# Mutants of a minibinder against UPF0738 protein EM808_03440

The target was UPF0738 protein EM808_03440 from Bacillaceae.

Target sequence: MTEKLQILNAEIAETKVILKVDESYPVSQLTPKGQILVDSDSFAFIYIAEKEDEYIYIVLHKDIWPSIKEGLAANLKLYISNGNDNLELIDWKEEMEYLIDNIEGNGNYGEEMEQAVTSVFSK

Starting binder sequence: SGPIANAFNETFAILKKEMEKKLTPEKVEYYTKTHNKDAAFLEKAEGKEAELKVQIVERGLFAIDNALQ

A model of the two together, with the target as the first chain:
């Protein structure tokens, strides 16, 4: 029902974290909403965007978390890119820091998700 | 707005008064901004994504509880 946008890979540029998506995806039609949620069953953070008044879930799966951690530590901006258009995911650092702090010691997210997040993002 | 979003907003209003007594204005603004984003999601997603709605309510309450410790 709600559209999910999968990340193919993550790269660190000098001043940016770049999340690559399919080249045909209409990145320019997205509006970033500055909100991140948790999908514990998928081991993913979900960045909320909109396309034509419908939510689009940008899936930040565990495989890219090392790149996300590096971007947080270096205070980099986060983008998605289809190779032609780039979109900044606004407020992402503030939201990730909120979630990382909120997940620690919090059974509401599930023990396995908590351990996975703490393993990567602690310290 | 639906009943979940309304209850969430009412609970936050009560907690905001407590935060204003114990936290800096900058922290109160931070939690207010986060709440407003979460409330907007609850209003738009009403009747959808039930698991994400429960998560939003629970994380919001947990975060404020920790801040008031």
């Amino acid at each position: 029902m709600t559209e999910k946008l999968q990340i193919l890979n993550a790269e660190i540029a000098e001043t940016k974290v770049i999340l690559k998506v399919d080249e045909s995806y209409p990145v320019s039609q997205l509006t970033p909403k500055g909100q991140i949620l948790v999908d514990s069953d998928s081991f993913a953070f979900i960045y909320i965007a909109e396309k034509e008044d419908e939510y689009i879930y940008i899936v930040l799966h565990k495989d890219i978390w090392p790149s996300i951690k590096e971007g947080l530590a270096a205070n980099l901006k986060l983008y998605i890119s289809n190779g032609n258009d780039n979109l900044e995911l606004i407020d992402w650092k503030e939201e990730m820091e909120y979630l990382i702090d909120n997940i620690e010691g919090n059974g509401n997210y599930g023990e396995e998700m908590e351990q996975a997040v703490t393993s990567v993002f602690s310290k | 707005s639906g009943p979940i979003a309304n209850a969430f907003n009412e609970t936050f209003a009560i907690l905001k008064k407590e935060m204003e007594k114990k936290l800096t204005p900058e922290k109160v603004e931070y939690y207010t901004k986060t709440h407003n984003k979460d409330a907007a999601f609850l209003e738009k997603a009403e009747g959808k994504e039930a698991e994400l709605k429960v998560q939003i309510v629970e994380r919001g309450l947990f975060a404020i509880d920790n801040a008031l410790q």

All structures and binding outcomes were computed predictions, not measurements.

## K37R+D38N+F41V

Three mutations altered the binder's second helix. Lys37 had formed salt bridges with target Asp91 and Glu95, Asp38 had hydrogen-bonded to target Gln35, and Phe41 had rested against target Leu37 and Tyr55. Grafting them onto the starting design loosened its predicted grip, and they were dropped. No reliable model of the complex emerged, and no single mutation could be blamed.

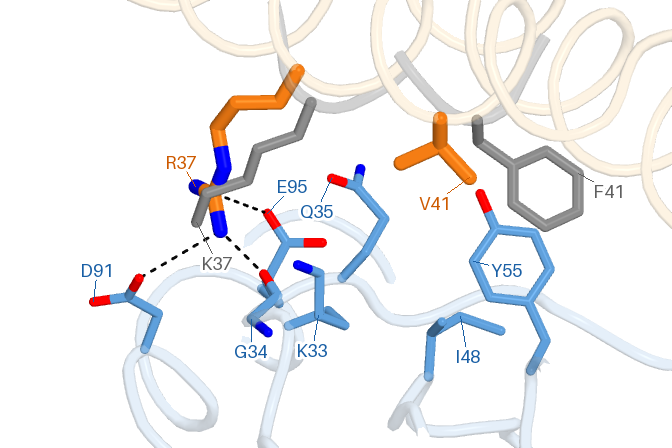
K37R and F41V near target Gln35, Tyr55, Asp91 and Glu95, with old side chains gray, new ones orange and target residues blue. The close-ups each come from a single predicted structure, whose polar contacts are dashed; the text counts only contacts that most of the models share.

## F41L+K44E

Binder Phe41 had touched target Leu37 and Tyr55, while binder Lys44, one turn along, had paired with target Glu50. After F41L+K44E, the binder was predicted to bind far more tightly, and this became the best design so far.

In a shifted pose, Leu41 lay against target Gln35 and Tyr55. Glu44 formed a salt bridge with target Lys33 and a hydrogen bond with target Tyr55, despite the like charge of Glu50 nearby. Binder Tyr31 also gained contacts with target Tyr98 and Asn102. The smaller side chain and reversed charge may together have seated the helix better.

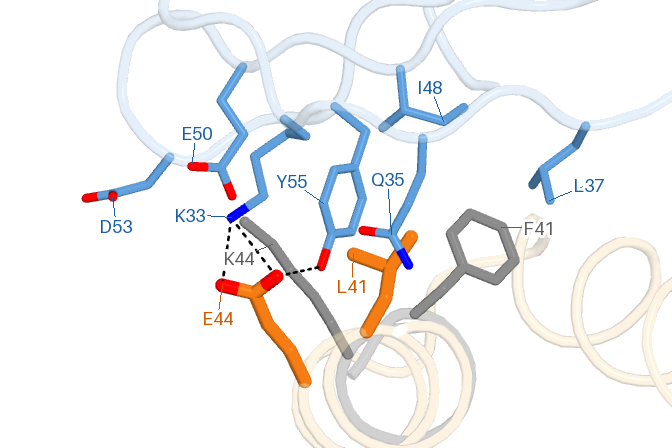
K44E and F41L beside target Lys33, Gln35, Glu50 and Tyr55.

## K37Q+K48H

Binder Lys37 had bridged target Asp91 and Glu95. Lys48, in the binder's loop, had engaged target Glu50, Tyr55 and the Asp53 backbone. Predicted affinity fell far below that of the best design so far, and the mutant could not be placed with confidence. Glutamine is neutral and histidine mostly so, making lost salt bridges a plausible cause.

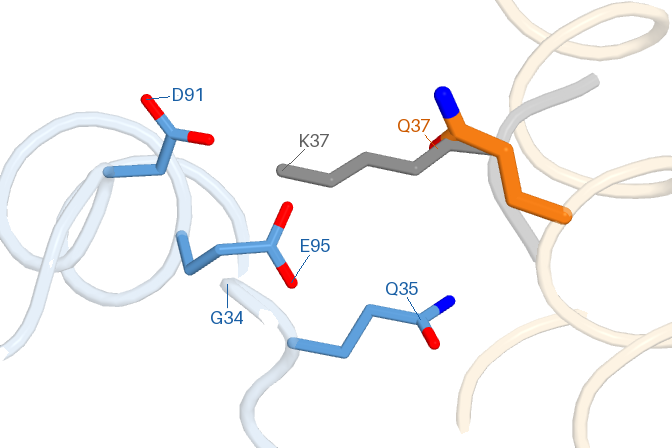
K37Q with target Gly34, Gln35, Asp91 and Glu95.

## Y31H+K37R+F62W

Binder Tyr31 had contacted target Tyr98 and Asn102, and binder Lys37 had reached target Gly34, Gln35, Asp91 and Glu95. Phe62, in the binder's third helix, had leaned on target Asn108 and Tyr109. Adding these mutations to the best design so far loosened its modelled grip.

Trp62 kept the old contacts, but His31 did not reach target Asn102, and Arg37 lost target Asp91 and Gly34. Positive charge alone may not have sufficed at a site that fitted lysine's compact tip.

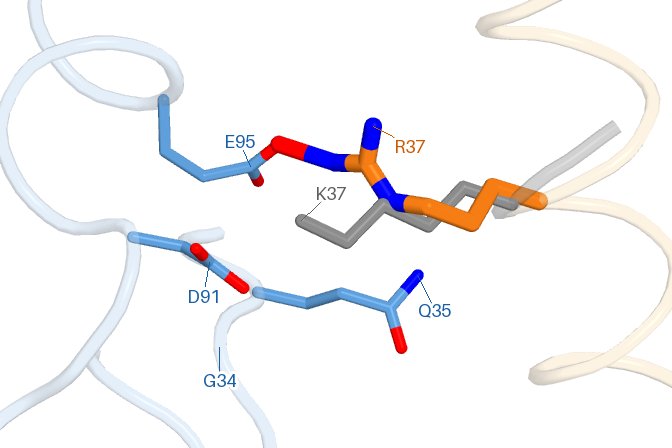
K37R with target Gly34, Gln35, Asp91 and Glu95.

## Y31T+K48R+F62L

This mutant replaced binder Tyr31, Lys48 and Phe62, whose respective target partners included Tyr98, Glu50 and Tyr109. After the mutations, the binder was expected to bind far more loosely. Its placement was too uncertain to read contacts from, although removing two aromatic rings may have cost packing surface.

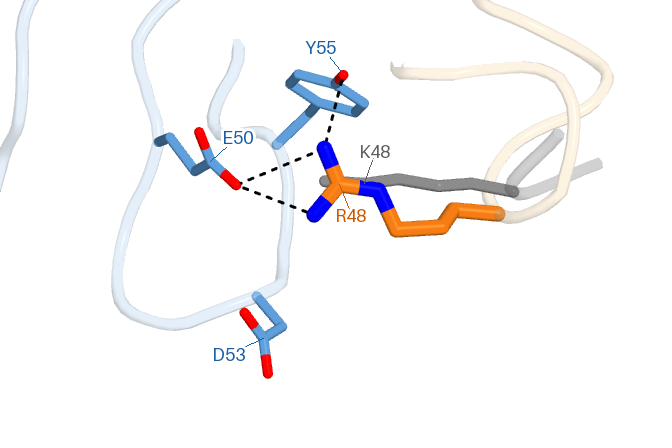
K48R near target Glu50, Asp53 and Tyr55.

## Y30F+R59T

Binder Tyr30 had touched target Tyr98 and Asp101. Arg59, in the binder's third helix, had hydrogen-bonded to the target's Ile36 backbone, paired with its Glu95 and lain along its Tyr98 and Leu99. Computed affinity was greatly diminished, and no dependable pose was found. Threonine was probably too short to reach arginine's partners, though its effect was not separated from that of Y30F.

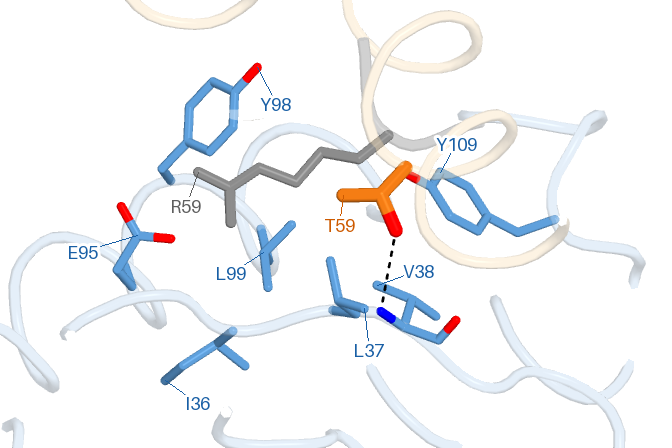
R59T among target Ile36, Glu95, Tyr98 and Leu99.

## A45G+F62I+A63L

Binder Ala45 had grazed target Tyr55, binder Phe62 had covered target Asn108 and Tyr109, and binder Ala63 had sat against target Tyr98. Grafting the three mutations onto the best design so far greatly weakened its predicted hold. No trustworthy pose was available to explain this. Glycine can destabilize a helix, and leucine may have crowded a space suited to alanine.

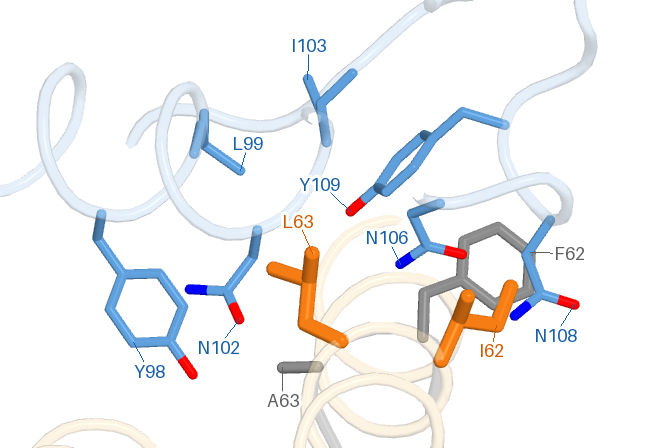
F62I and A63L, with the mutant laid onto the earlier design's pose, near target Tyr98, Asn102, Asn108 and Tyr109.

## Y30V+D65L

Binder Tyr30 had hydrogen-bonded to target Asp101, and binder Asp65, late in the third helix, to target Asn108. After Y30V+D65L, predicted binding was far looser.

Val30 still touched target Tyr98, but Leu65 made no lasting contact. Neither hydrocarbon side chain could supply the old hydrogen bond, and leucine was probably a poor match for this polar edge of the target.

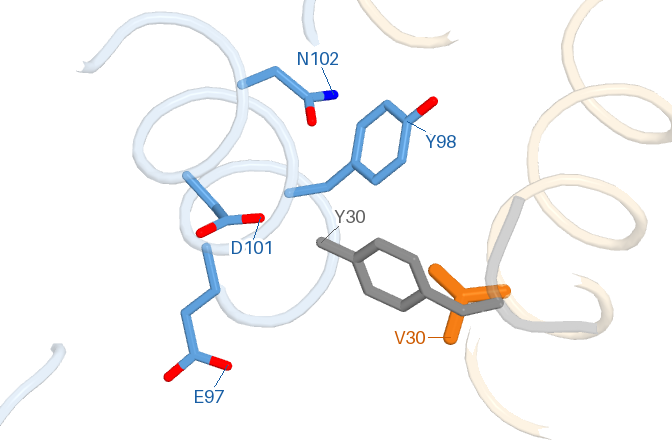
Y30V beside target Tyr98, Asp101 and Asn102.

## L41F+R59K

Binder Leu41 had nestled against target Gln35 and Tyr55, while binder Arg59 had spanned target Ile36, Glu95, Tyr98 and Leu99. Predicted affinity was diminished relative to the best design so far.

The binder adopted a different pose, in which Phe41 had no stable partner. Lys59 kept the bonds to target Ile36 and Glu95 but exchanged Tyr98 and Leu99 for Gln35 and Leu37. Altered packing at either position could have accounted for the decline.

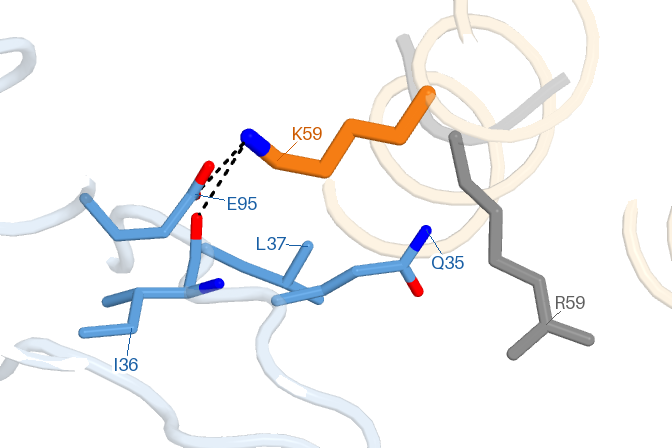
R59K, with the old binder laid onto the new pose, near target Gln35, Ile36, Leu37 and Glu95.

## K48A+R59H

Binder Lys48 and Arg59 had formed salt bridges with target Glu50 and Glu95, respectively. Introducing K48A+R59H left the predicted grip about unchanged, and the best design so far was kept.

In a different pose, Ala48 only brushed target Asp41, while His59 touched target Gln35 and retained the hydrogen bond to the Ile36 backbone. Neither salt bridge appeared indispensable, perhaps because the new arrangement compensated.

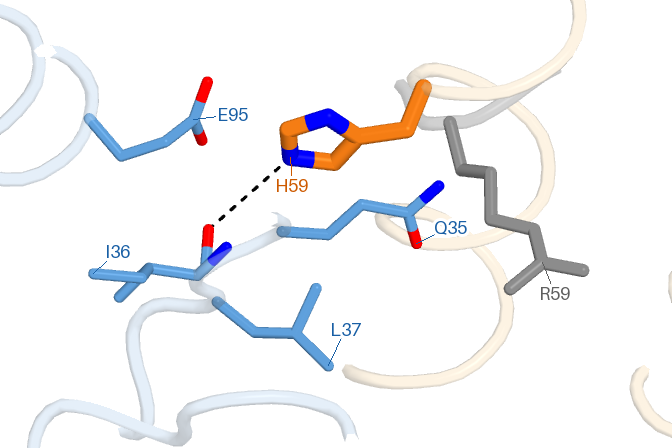
R59H, with the old binder laid onto the new pose, near target Gln35, Ile36, Leu37 and Glu95.

## F62S+N66Q

Binder Phe62 had rested on target Asn108 and Tyr109, and binder Asn66, a turn later, had hydrogen-bonded to target Asn102. After these mutations, the binder was expected to bind much more weakly.

Ser62 kept the same neighbours, and Gln66 bonded to target Asn106 and the Glu104 backbone. However, binder Tyr31 lost its bond to target Asn102, and binder Ala63 left target Tyr98. The new polar contacts may not have repaid the loss of a buried ring.

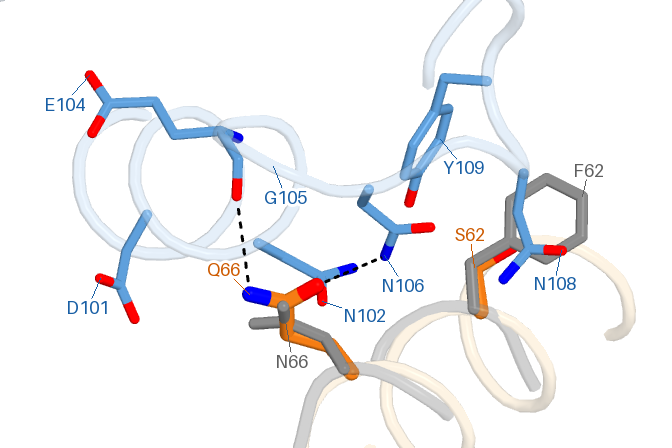
F62S and N66Q near target Asn102, Glu104, Asn106, Asn108 and Tyr109.

## K48R+L52A+F62L

Leu52, early in the binder's third helix, had lain across target strand residues Leu37, Ile48, Tyr55 and Tyr57. Binder Lys48 had paired with target Glu50, and binder Phe62 had touched target Tyr109. Computed affinity dropped sharply, and the complex could not be modelled reliably. Alanine may have left the hydrophobic patch uncovered, but K48R and F62L had also appeared together in an earlier poor mutant.

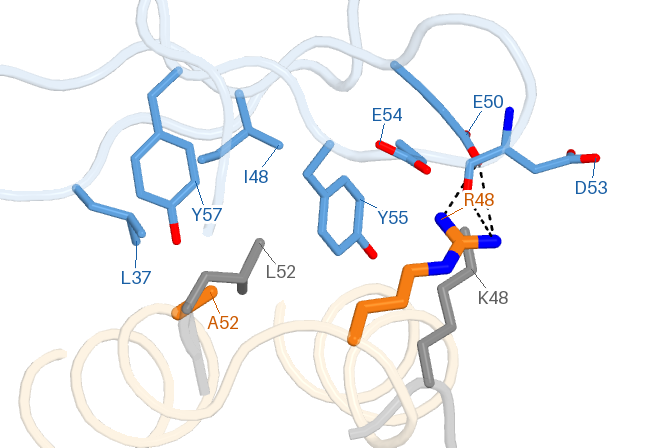
K48R and L52A with target Leu37, Ile48, Glu50, Tyr55 and Tyr57.

## I56Y+Q69H

Ile56, in the binder's third helix, had contacted target Leu37, while the binder's terminal Gln69 had scarcely reached target Gly105. Grafting these mutations onto the best design so far greatly loosened its modelled grip.

Tyr56 touched target Gln35, Leu37, Ile48 and Tyr55 in a different pose, and His69 had no consistent partner. The bulky ring may have gained its contacts by displacing the binder from a better fit.

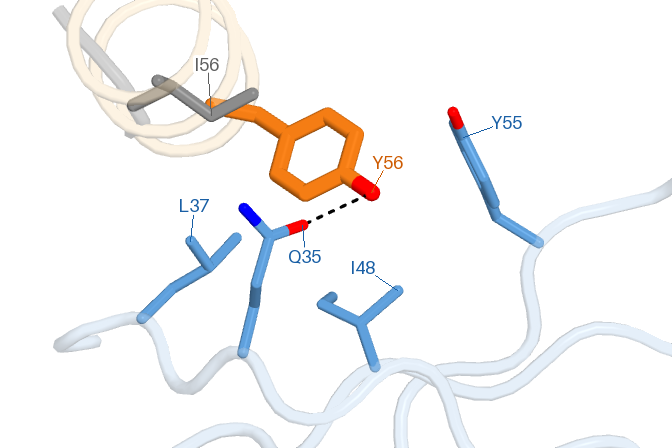
I56Y among target Gln35, Leu37, Ile48 and Tyr55.

## D38T+F62S

Binder Asp38 had hydrogen-bonded to target Gln35, and binder Phe62 had lain against target Asn108 and Tyr109. After D38T+F62S, the binder was predicted to bind far more loosely, with no well-defined pose. This again suggested a need for bulk at position 62, although D38T could also have contributed.

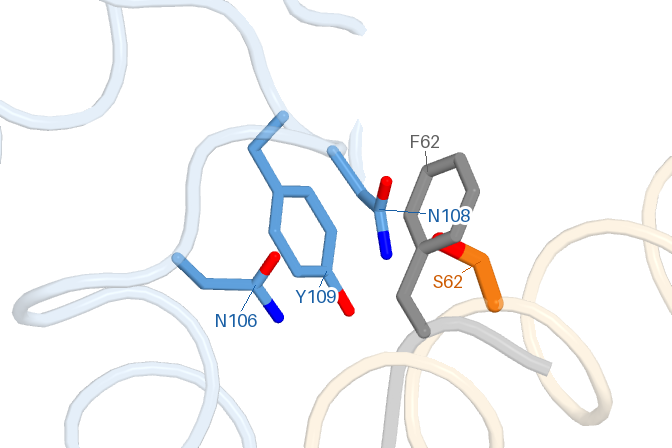
F62S beside target Asn106, Asn108 and Tyr109.

## T34A+E49D+Q55M

Binder Thr34 in the second helix had touched target Tyr98, and binder Gln55 in the third had touched target Leu37. Glu49, in the loop between, had lacked a steady partner. Predicted affinity improved, and this mutant became the best design so far.

Ala34 still met target Tyr98, Asp49 hydrogen-bonded to target Thr2 and Tyr57, and Met55 lay across target Leu37 and Tyr57. Binder Glu51 also gained a salt bridge with target Lys4, though it approached the like-charged Asp39. Methionine probably suited the hydrophobic strands, and the shorter acid may have anchored the loop, but their contributions were not separated.

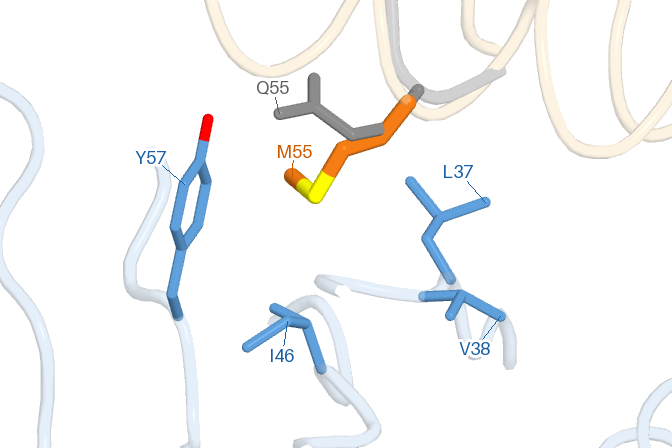
Q55M with target Leu37, Val38, Ile46 and Tyr57.

## Y30S+K53V

Binder Tyr30 had leaned on target Tyr98 and hydrogen-bonded to target Asp101 and Asn102. Lys53, in the binder's third helix, had made no persistent contact. Adding both mutations tightened the predicted grip, and they were carried forward.

Ser30 only skimmed target Tyr98, and Val53 found no regular partner, although binder Asn66 now hydrogen-bonded to target Asn102. These contacts did not readily explain the gain.

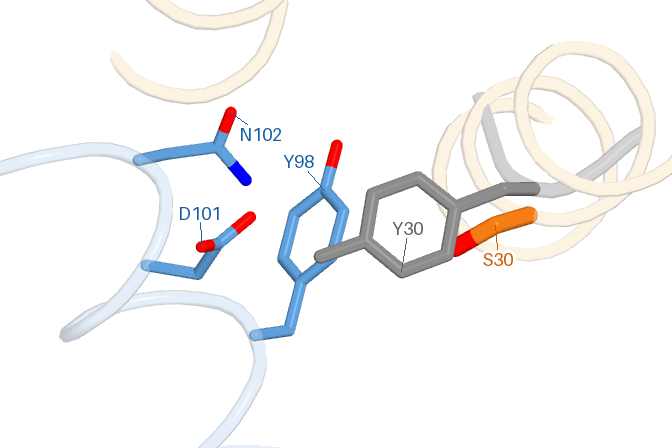
Y30S near target Tyr98, Asp101 and Asn102.

## Y30S+T34A+F41L+K44E+E49D+K53V+Q55M

The best design overall combined these seven mutations. Its interface was modelled with confidence, and it was predicted to bind far better than the starting design.

Final binder sequence: SGPIANAFNETFAILKKEMEKKLTPEKVESYTKAHNKDAALLEEAEGKDAELVVMIVERGLFAIDNALQ

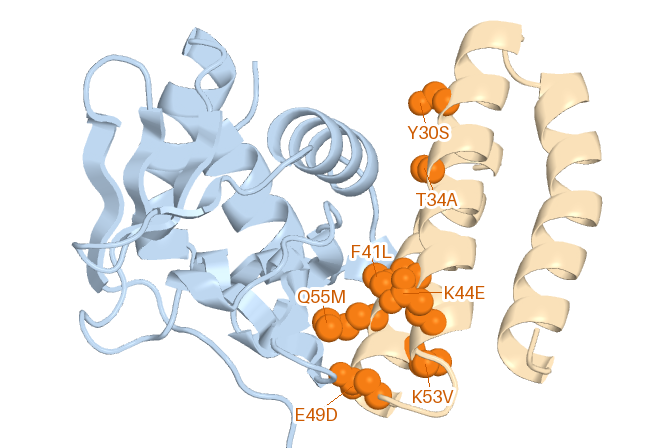
The whole final complex, with the target pale blue, the binder pale orange and side chains that differ from the start as orange spheres.

Because mutations came in groups, preferences at single positions remained inferences. The predictions favored medium-sized hydrophobic side chains, binder Leu41, Leu52, Met55 and Ile56, over the target strands bearing Leu37, Ile46, Ile48, Tyr55 and Tyr57. They favored rings farther along the interface, with binder Tyr31 against target Tyr98 and Asn102, and binder Phe62 against target Asn108 and Tyr109.

Around this packing, the preferred binder offered Lys37 to target Asp91 and Glu95, Asp38 to target Gln35, Glu44 to target Lys33, Asp49 to target Thr2 and Tyr57, and Asp65 to target Asn108. Binder Arg59 linked the target's Ile36 backbone to its Glu95, although histidine was tolerated alongside K48A. Small residues sufficed at binder positions 30 and 34.

On the binder, the predictions favored avoiding aromatic bulk at 41 and 56, short side chains at 52 and 59, and replacements of Tyr31, Lys37 or Phe62, even by chemically similar residues.